Nanobody design against a Paraglaciecola toxin

A tryptophan, the only one in the target sequence, sat on a helix at the binding site, near leucines, an isoleucine and several acidic and basic side chains. The target was a toxin from Paraglaciecola, or possibly one domain of it, and the binder was a 113-residue nanobody. All structures and changes in binding described here were computed, and none was measured.

Target sequence: MNVKLSKLAKEDLIDIWLYGENNLGAMSADRYLDSLDVFLRYLIHFPEKFPLRQEFQPSVRLAPFKSHLVVYIHTEKYIQIVRVLHQSMDMPNQI

Starting nanobody: EVQLVESGGGVVQPGGSLRLSCVASRIDVSETRTAWYRQTPGNQRDWLATIFAIGFQLYADSVKGRFTVSRDNAKNTVYLQMNSLRPEDTALYYCRDDTYEYWGQGTLVTVSS

In silico complex, binder last:
């Protein structure tokens, strides 16, 4: 099972890391990204753990992770991470 | 005694290419997140690229499209392929294991005509 990041998801991860480095400290940022790395590996093994949300266009799955939502799609061969959004964000405007 | 040893630095003309290596011991690069940084005298280390244990690669805007981070699990080595080098890329380049928070000693890259 392969995993891909959209351009916007890559930017989301960089923003999360920079926020943590600048505001919480390098150790906290490192631990958060380690936990996310582990969580994404979990998603690869259970790609349909979170239900498909057809109210979005395109339809996506939403996986809660700490203070963020991992927005992804699952196809036959891969998971694509569409966004990694803070839980307070307005989902329809961010996808 | 975790060690990260960078190599592959040198002098290259603008537009040239170099591949840096970061050989790890006592840790498994396939299970950790590894990053590359660079530093010029008097400045903080600037983040360049990261490869996650799961395999994702992230890049700073300053190097996106020119630099590629990769990993060879069999050699326990992380690489930084640097293309289209510019004089402003001149720096001491470090690898860091972000999971265990160990730094290498650095390898010097000089881009000049």
């Amino acid at each position: 099972m392969n995993v891909k990041l959209s351009k916007l998801a890559k930017e989301d991860l960089i923003d999360i890391w920079l926020y943590g480095e600048n505001n919480l400290g390098a150790m906290s940022a490192d631990r958060y990204l380690d936990s996310l790395d582990v969580f994404l590996r979990y998603l690869i093994h259970f790609p349909e753990k979170f239900p498909l949300r057809q109210e979005f266009q395109p339809s996506v799955r939403l996986a809660p992770f700490k203070s963020h939502l991992v927005v992804y799609i699952h196809t036959e061969k891969y998971i694509q991470i569409v966004r990694v959004l803070h839980q307070s964000m307005d989902m329809p405007n961010q996808i | 005694e975790v060690q990260l040893v960078e190599s592959g630095g040198g002098v290259v003309q603008p537009g040239g290419s170099l591949r840096l290596s970061c050989v790890a011991s006592r840790i498994d690069v396939s299970e950790t997140r590894t990053a590359w940084y660079r530093q010029t005298p008097g400045n903080q280390r600037d983040w360049l690229a990261t490869i996650f244990a799961i395999g994702f690669q992230l890049y700073a805007d300053s190097v996106k499209g020119r630099f590629t981070v990769s990993r060879d699990n069999a050699k326990n080595t992380v690489y930084l392929q640097m293309n289209s080098l510019r004089p402003e890329d001149t720096a001491l380049y470090y690898c860091r294991d972000d999971t265990y928070e160990y730094w290498g000693q650095g390898t010097l890259v000089t881009v000049s005509s």

Residues were numbered sequentially along each chain, without an antibody numbering scheme. At the start, the nanobody's CDR2 loop lay across a largely nonpolar patch of the target that included Val3, Leu5, Leu13 and Leu40, while framework Trp47 met the target's Ile14 and Trp17. CDR1 and CDR3 faced the target's charged Asp30, Arg31, Asp34 and Arg41. Every edit was made in the nanobody, and each trial was built on and compared with the incumbent, the best design up to that point.

Trial 1. With Leu58Lys and Arg96Tyr together, the predicted grip on the target loosened greatly. Leu58 in CDR2 had rested against the target's Lys10 and Leu13, and Arg96 in CDR3 had formed a salt bridge with its Asp30. The variant could not be placed reliably. A new positive charge near Lys10 and the loss of the salt bridge were both plausible causes.

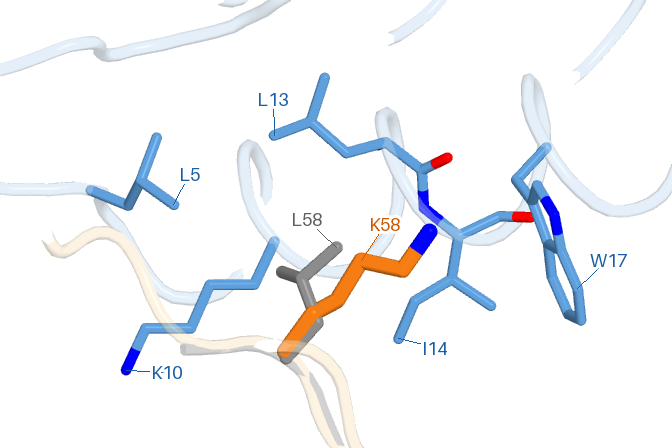
Leu58Lys, laid onto the earlier pose near the target's Lys10, Leu13, Ile14 and Trp17, with the old side chain gray, the new one orange and target residues blue. Each close-up shows one of several predicted models, with close polar atoms joined by dashes; a bond that most other predictions lack is treated as absent in the text.

Trial 2. For Phe52Leu, the computed effect on binding was strongly unfavorable. The phenylalanine, in CDR2, had lain against the target's Asp37, and no dependable pose emerged without it. Leucine is also hydrophobic, so the result suggested that the size or flat shape of the ring mattered. The starting design remained the incumbent.

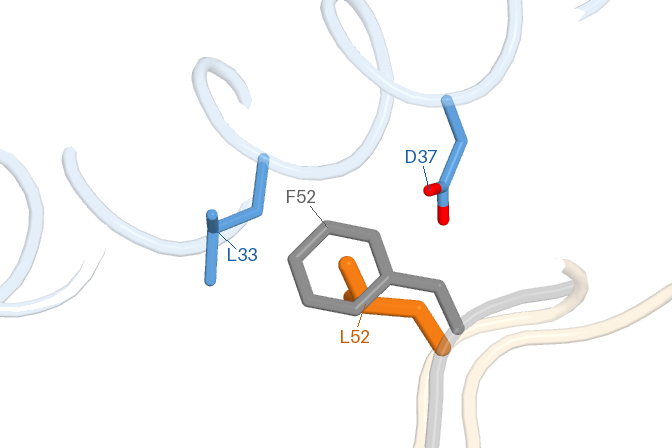
Phe52Leu beside the target's Leu33 and Asp37.

Trial 3. Ala53His and Gln57Phe were tried together; binding dropped steeply, per the model. In CDR2, the backbone of Ala53 had hydrogen-bonded to the target's Asp37, while Gln57 had only grazed its Lys10. The variant's position was uncertain. Histidine may have crowded the helix, but the two edits could not be judged separately.

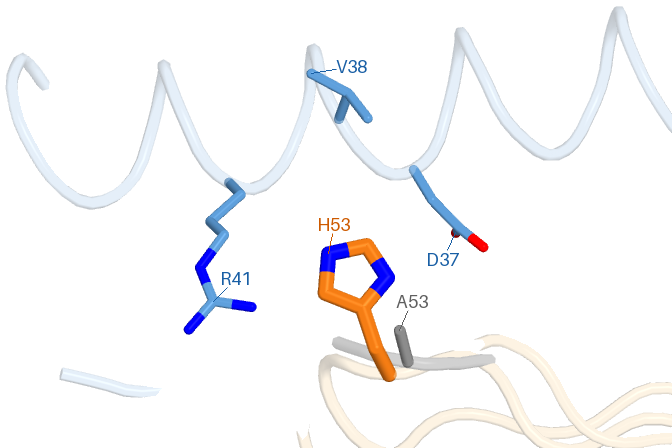
Ala53His near the target's Asp37, Val38 and Arg41.

Trial 4. The modelled grip of the Ile54Ser and Asp98Ser variant was far looser. Ile54 in CDR2 had nestled among the target's Val3, Asp37, Leu40, Arg41 and Ile44, with a backbone hydrogen bond to Asp37. Asp98 in CDR3 had made a backbone hydrogen bond to the target's Arg31, but sat close to the like-charged Asp30. No reliable complex was obtained. Any relief of that repulsion may have been outweighed by leaving a small polar serine in the isoleucine's largely nonpolar niche.

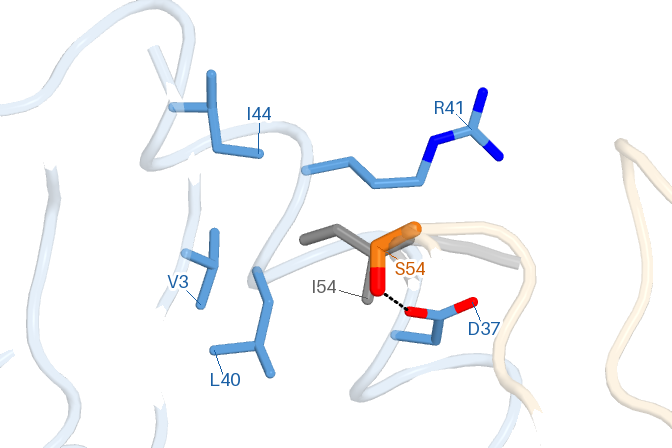
Ile54Ser among the target's Val3, Asp37, Leu40, Arg41 and Ile44.

Trial 5. Ala53Pro with Gln57Glu had a favorable predicted effect on binding, and the pair was carried forward. Proline has no backbone NH to donate, and the hydrogen bond to the target's Asp37 gave way to close contact with Asp37 and Arg41. Glu57 made no lasting contact. The pose also shifted: nanobody Phe52 reached the target's Leu33 and Asp34, and Phe56 reached its Ile14. Nanobody Arg33 lost Leu33 and a hydrogen bond to the backbone of Asp30, and Trp47 left Ile14. A stiffer, reseated CDR2 could explain the gain, though neither edit was tested alone.

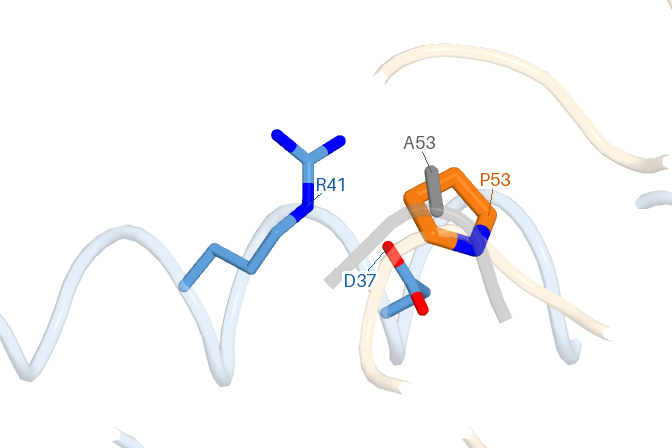
Ala53Pro beside the target's Asp37 and Arg41.

Trial 6. Phe56Met was tried; modelled binding fell sharply. In the new incumbent, this CDR2 ring lay among the target's Leu5, Lys10, Leu13, Ile14 and Leu33. The methionine variant had no trustworthy placement. A slim, flexible side chain probably filled this hydrophobic patch less well than a rigid ring.

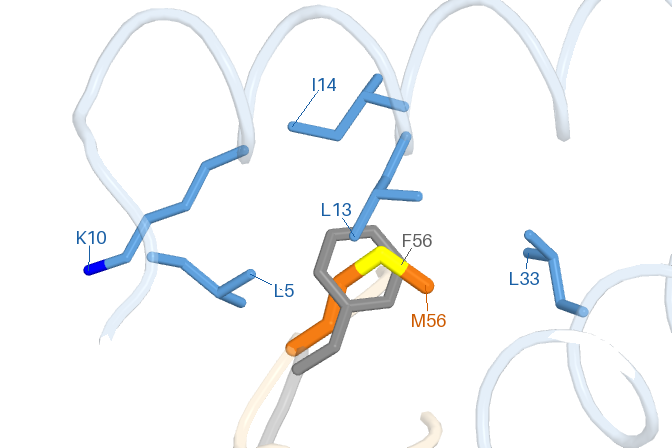
Phe56Met among the target's Leu5, Lys10, Leu13, Ile14 and Leu33.

Trial 7. Leu58Lys, this time alone, greatly loosened the predicted grip. Leu58 now rested on the target's Trp17, and lysine kept that contact while adding a salt bridge to Asp30. Nanobody Glu31, Phe52 and Phe56 gained contacts with the target's Arg41, Asp30 and Trp17, respectively. However, Trp47 came off Trp17, Phe52 off Asp34 and Pro53 off Arg41. The salt bridge perhaps failed to repay the disturbed packing and the cost of partly burying a charge.

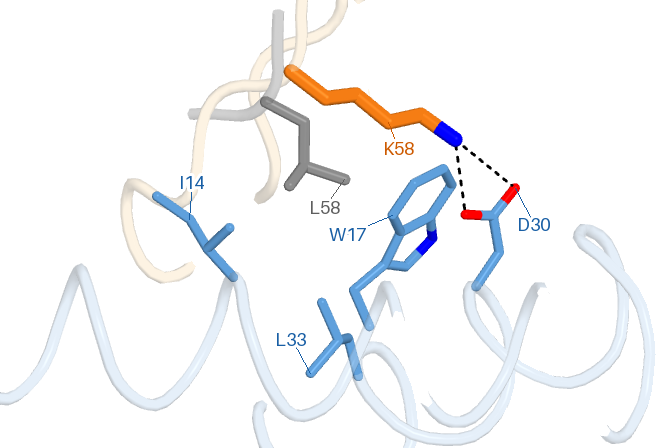
Leu58Lys near the target's Ile14, Trp17, Asp30 and Leu33.

Trial 8. The computed effect of Ile54Tyr with Phe56Trp was highly unfavorable. Ile54 had fitted against the target's Val3, Asp37, Leu40 and Arg41, and Phe56 had covered the neighboring patch around Leu13 and Ile14. With both enlarged, the nanobody could not be positioned with confidence. Overcrowding was a reasonable explanation, at either position or both.

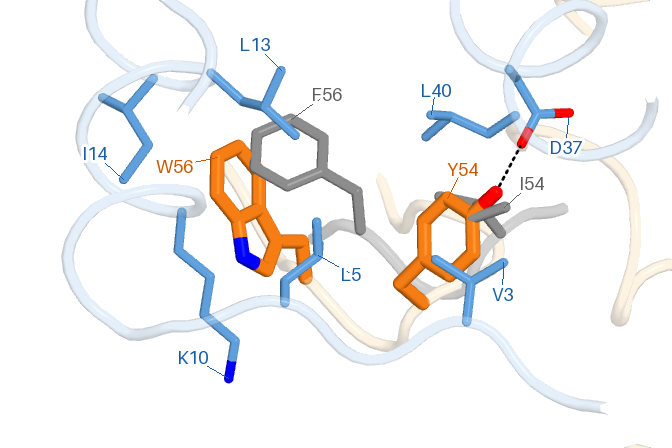
Ile54Tyr and Phe56Trp near the target's Val3, Leu5, Leu13, Ile14, Asp37 and Leu40.

Trial 9. Tyr100Asn was tried; binding rose, per the model, and the edit joined the incumbent. Neither tyrosine nor asparagine at this CDR3 position made a persistent contact with the target, so the contacts did not explain the gain.

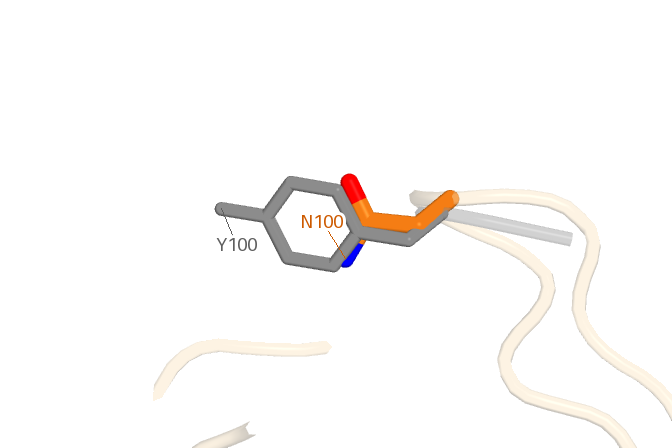
Tyr100Asn, with no target residue near enough to be drawn.

Trial 10. With Arg33Ser, the modelled grip slackened severely. This CDR1 arginine had leaned on the target's Asp30 and formed salt bridges with both Asp30 and Asp34, which lie one helical turn apart. No credible pose was found with serine, which presumably lacked both the reach and the charge to engage them.

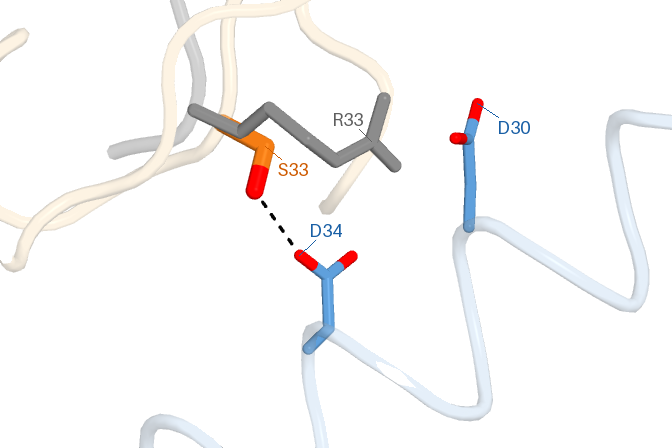
Arg33Ser facing the target's Asp30 and Asp34.

Trial 11. Phe52Trp had a favorable computed effect on binding and was kept. Phenylalanine had touched the target's Leu33 and Asp34. Tryptophan lay against Leu33 and Asp37 and hydrogen-bonded to Asp34, although nanobody Trp47 lost its contact with the target's Trp17. An indole offers a broad face plus an NH donor, which seemed well suited to a leucine flanked by aspartates.

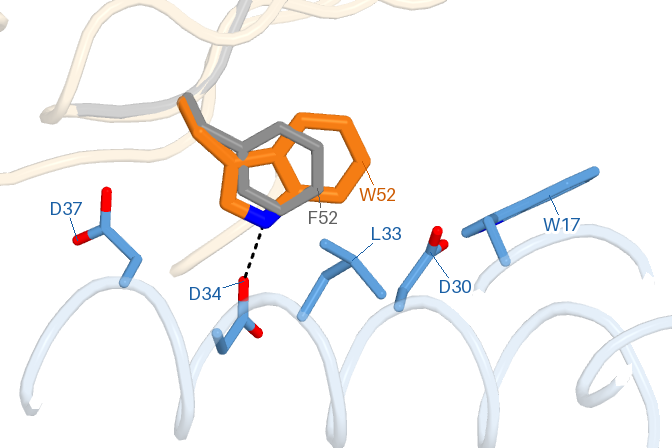
Phe52Trp near the target's Trp17, Asp30, Leu33, Asp34 and Asp37.

Trial 12. Arg33Tyr and Leu58Trp were tried together; predicted binding dropped heavily. Arg33 had been paired with the target's Asp30 and Asp34, and Leu58 had sat against its Trp17. The variant's placement was unreliable. Tyrosine could not replace the salt bridges, and tryptophan added considerable bulk, so either edit might have been responsible.

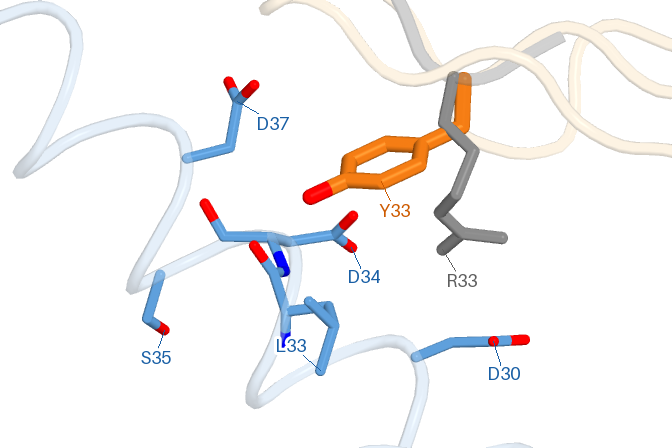
Arg33Tyr, laid onto the earlier pose near the target's Asp30, Leu33, Asp34 and Asp37.

Trial 13. The Phe56His variant was predicted to grip much more loosely. Phe56 had been lying against the target's Leu13, Ile14 and Leu33, and histidine gave no well-defined complex. This ring is smaller and more polar. Taken with the methionine result, that suggested the patch called for both aromatic shape and hydrophobicity.

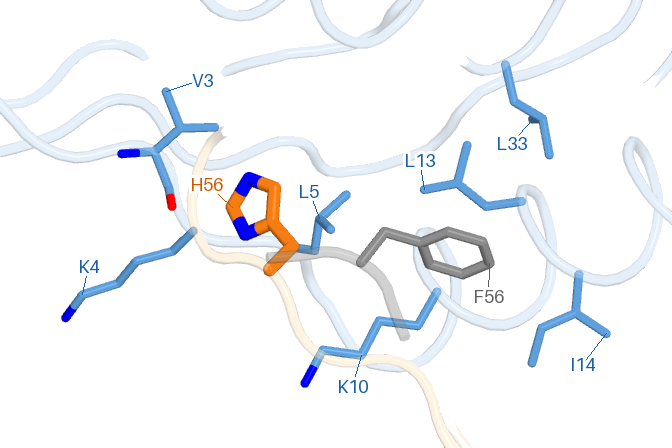
Phe56His near the target's Leu5, Lys10, Leu13, Ile14 and Leu33.

Trial 14. For Leu58Trp alone, the modelled effect on binding was strongly unfavorable. Tryptophan retained leucine's contact with the target's Trp17 and also reached Ile14. Meanwhile, nanobody Phe56 gained the target's Lys10 but lost Leu33, and Ile54 lost Leu5. The larger ring may have pushed the rest of CDR2 out of its seat, costing more than the added contact was worth.

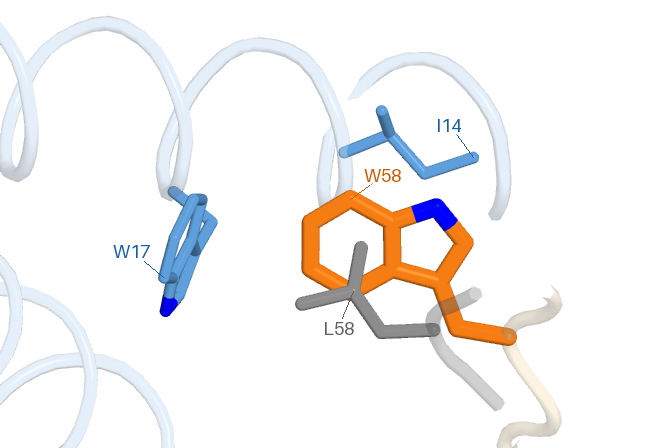
Leu58Trp beside the target's Ile14 and Trp17.

Trial 15. Pro53Glu was tried with Leu58Asn; binding fell a long way, per the model. Pro53 had rested against the target's Asp37 and Arg41, and Leu58 against its Trp17. No pose could be trusted. Glutamate might have paired with Arg41, but it also brought negative charge near Asp37, while asparagine offered Trp17 little nonpolar surface. Their contributions could not be separated.

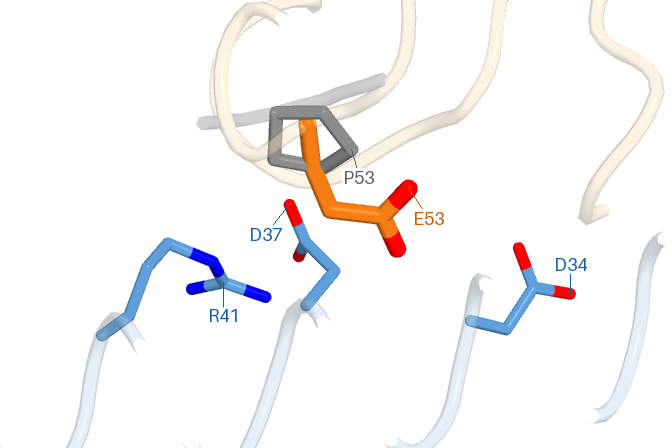
Pro53Glu, laid onto the earlier pose near the target's Asp34, Asp37 and Arg41.

Trial 16. Arg33Asp greatly weakened the computed grip. It replaced the partner of the target's Asp30 and Asp34 with another carboxylate, and the variant could not be placed dependably. Repulsion was likely, although the serine result suggested that simply losing the arginine was enough.

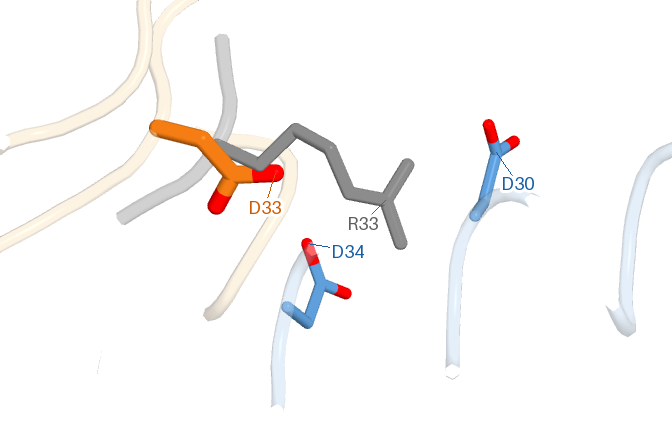
Arg33Asp facing the target's Asp30 and Asp34.

Trial 17. The predicted effect of Trp52Pro was very unfavorable. The edit removed the ring that had covered the target's Leu33 and Asp37 and hydrogen-bonded to Asp34, and the resulting pose was uncertain. Proline could supply neither the surface nor the donor, and placing it directly before Pro53 may also have distorted CDR2.

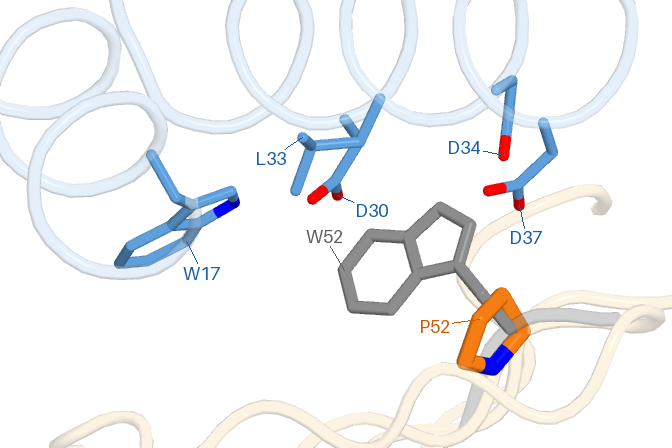
Trp52Pro near the target's Trp17, Asp30, Leu33, Asp34 and Asp37.

Trial 18. Trp52His was tried; modelled binding dropped sharply. Histidine still touched the target's Leu33, but lost the contact with Asp37 and the hydrogen bond to Asp34. Nanobody Phe56 gained the target's Leu5, yet Glu31 lost its salt bridge to Arg41, Pro53 left Arg41, and Ile54 lost its backbone hydrogen bond to Asp37. The smaller ring apparently could not hold the loop in register along the helix.

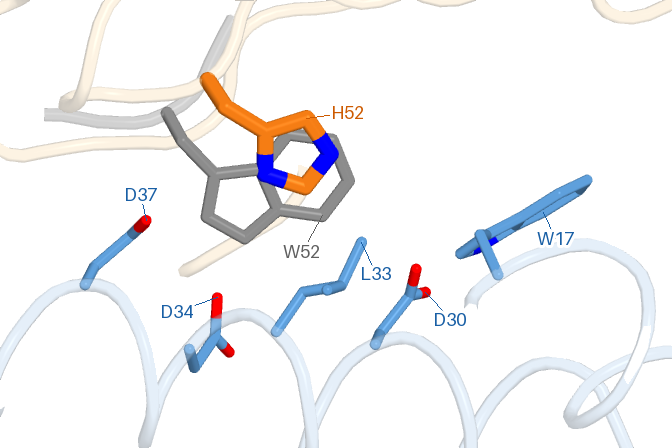
Trp52His near the target's Trp17, Asp30, Leu33, Asp34 and Asp37.

The best design overall was the incumbent from trial 11, carrying Phe52Trp, Ala53Pro, Gln57Glu and Tyr100Asn. It was predicted to bind far better than the starting nanobody, and its interface was modelled with confidence.

Final nanobody: EVQLVESGGGVVQPGGSLRLSCVASRIDVSETRTAWYRQTPGNQRDWLATIWPIGFELYADSVKGRFTVSRDNAKNTVYLQMNSLRPEDTALYYCRDDTNEYWGQGTLVTVSS

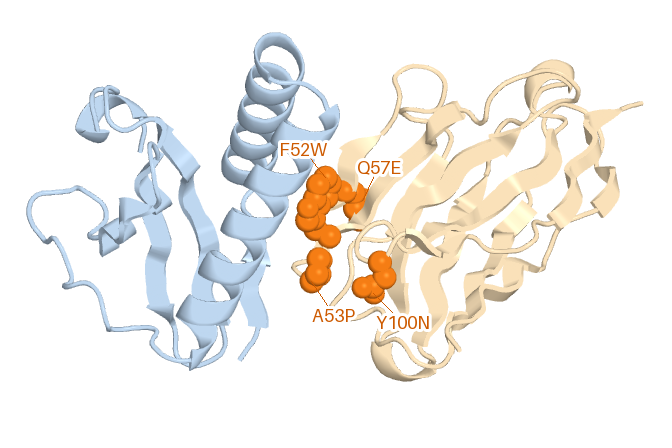
The whole final complex, with the target pale blue, the nanobody pale orange and the side chains that differ from the start as orange spheres.

The predictions favored an interface carried by CDR2, with charge pairing from CDR1. Nanobody Arg33 bridged the target's Asp30 and Asp34, and neither serine nor aspartate could stand in for it. Nanobody Glu31 paired with the target's Arg41, but was never varied. At nanobody position 52, a large aromatic side chain was preferred, ideally tryptophan, covering the target's Leu33 and Asp37 and hydrogen-bonding to Asp34. Leucine, proline and histidine all fared poorly there.

Further along CDR2, the predictions favored compact Pro53 against the target's Asp37 and Arg41, and branched, nonpolar Ile54 against its Leu5 and Leu40, with a backbone hydrogen bond to Asp37. Both positions were edited only in pairs, so these preferences were less certain. The target's Leu13, Ile14 and Leu33 were best served by a hydrophobic ring, nanobody Phe56, and its Trp17 by the medium-sized, uncharged Leu58. The changes to avoid were removing the positive charge at nanobody position 33, shrinking the ring at 52, putting a flexible or polar side chain at 56, and adding charge or bulk at 58, even where that brought a new contact.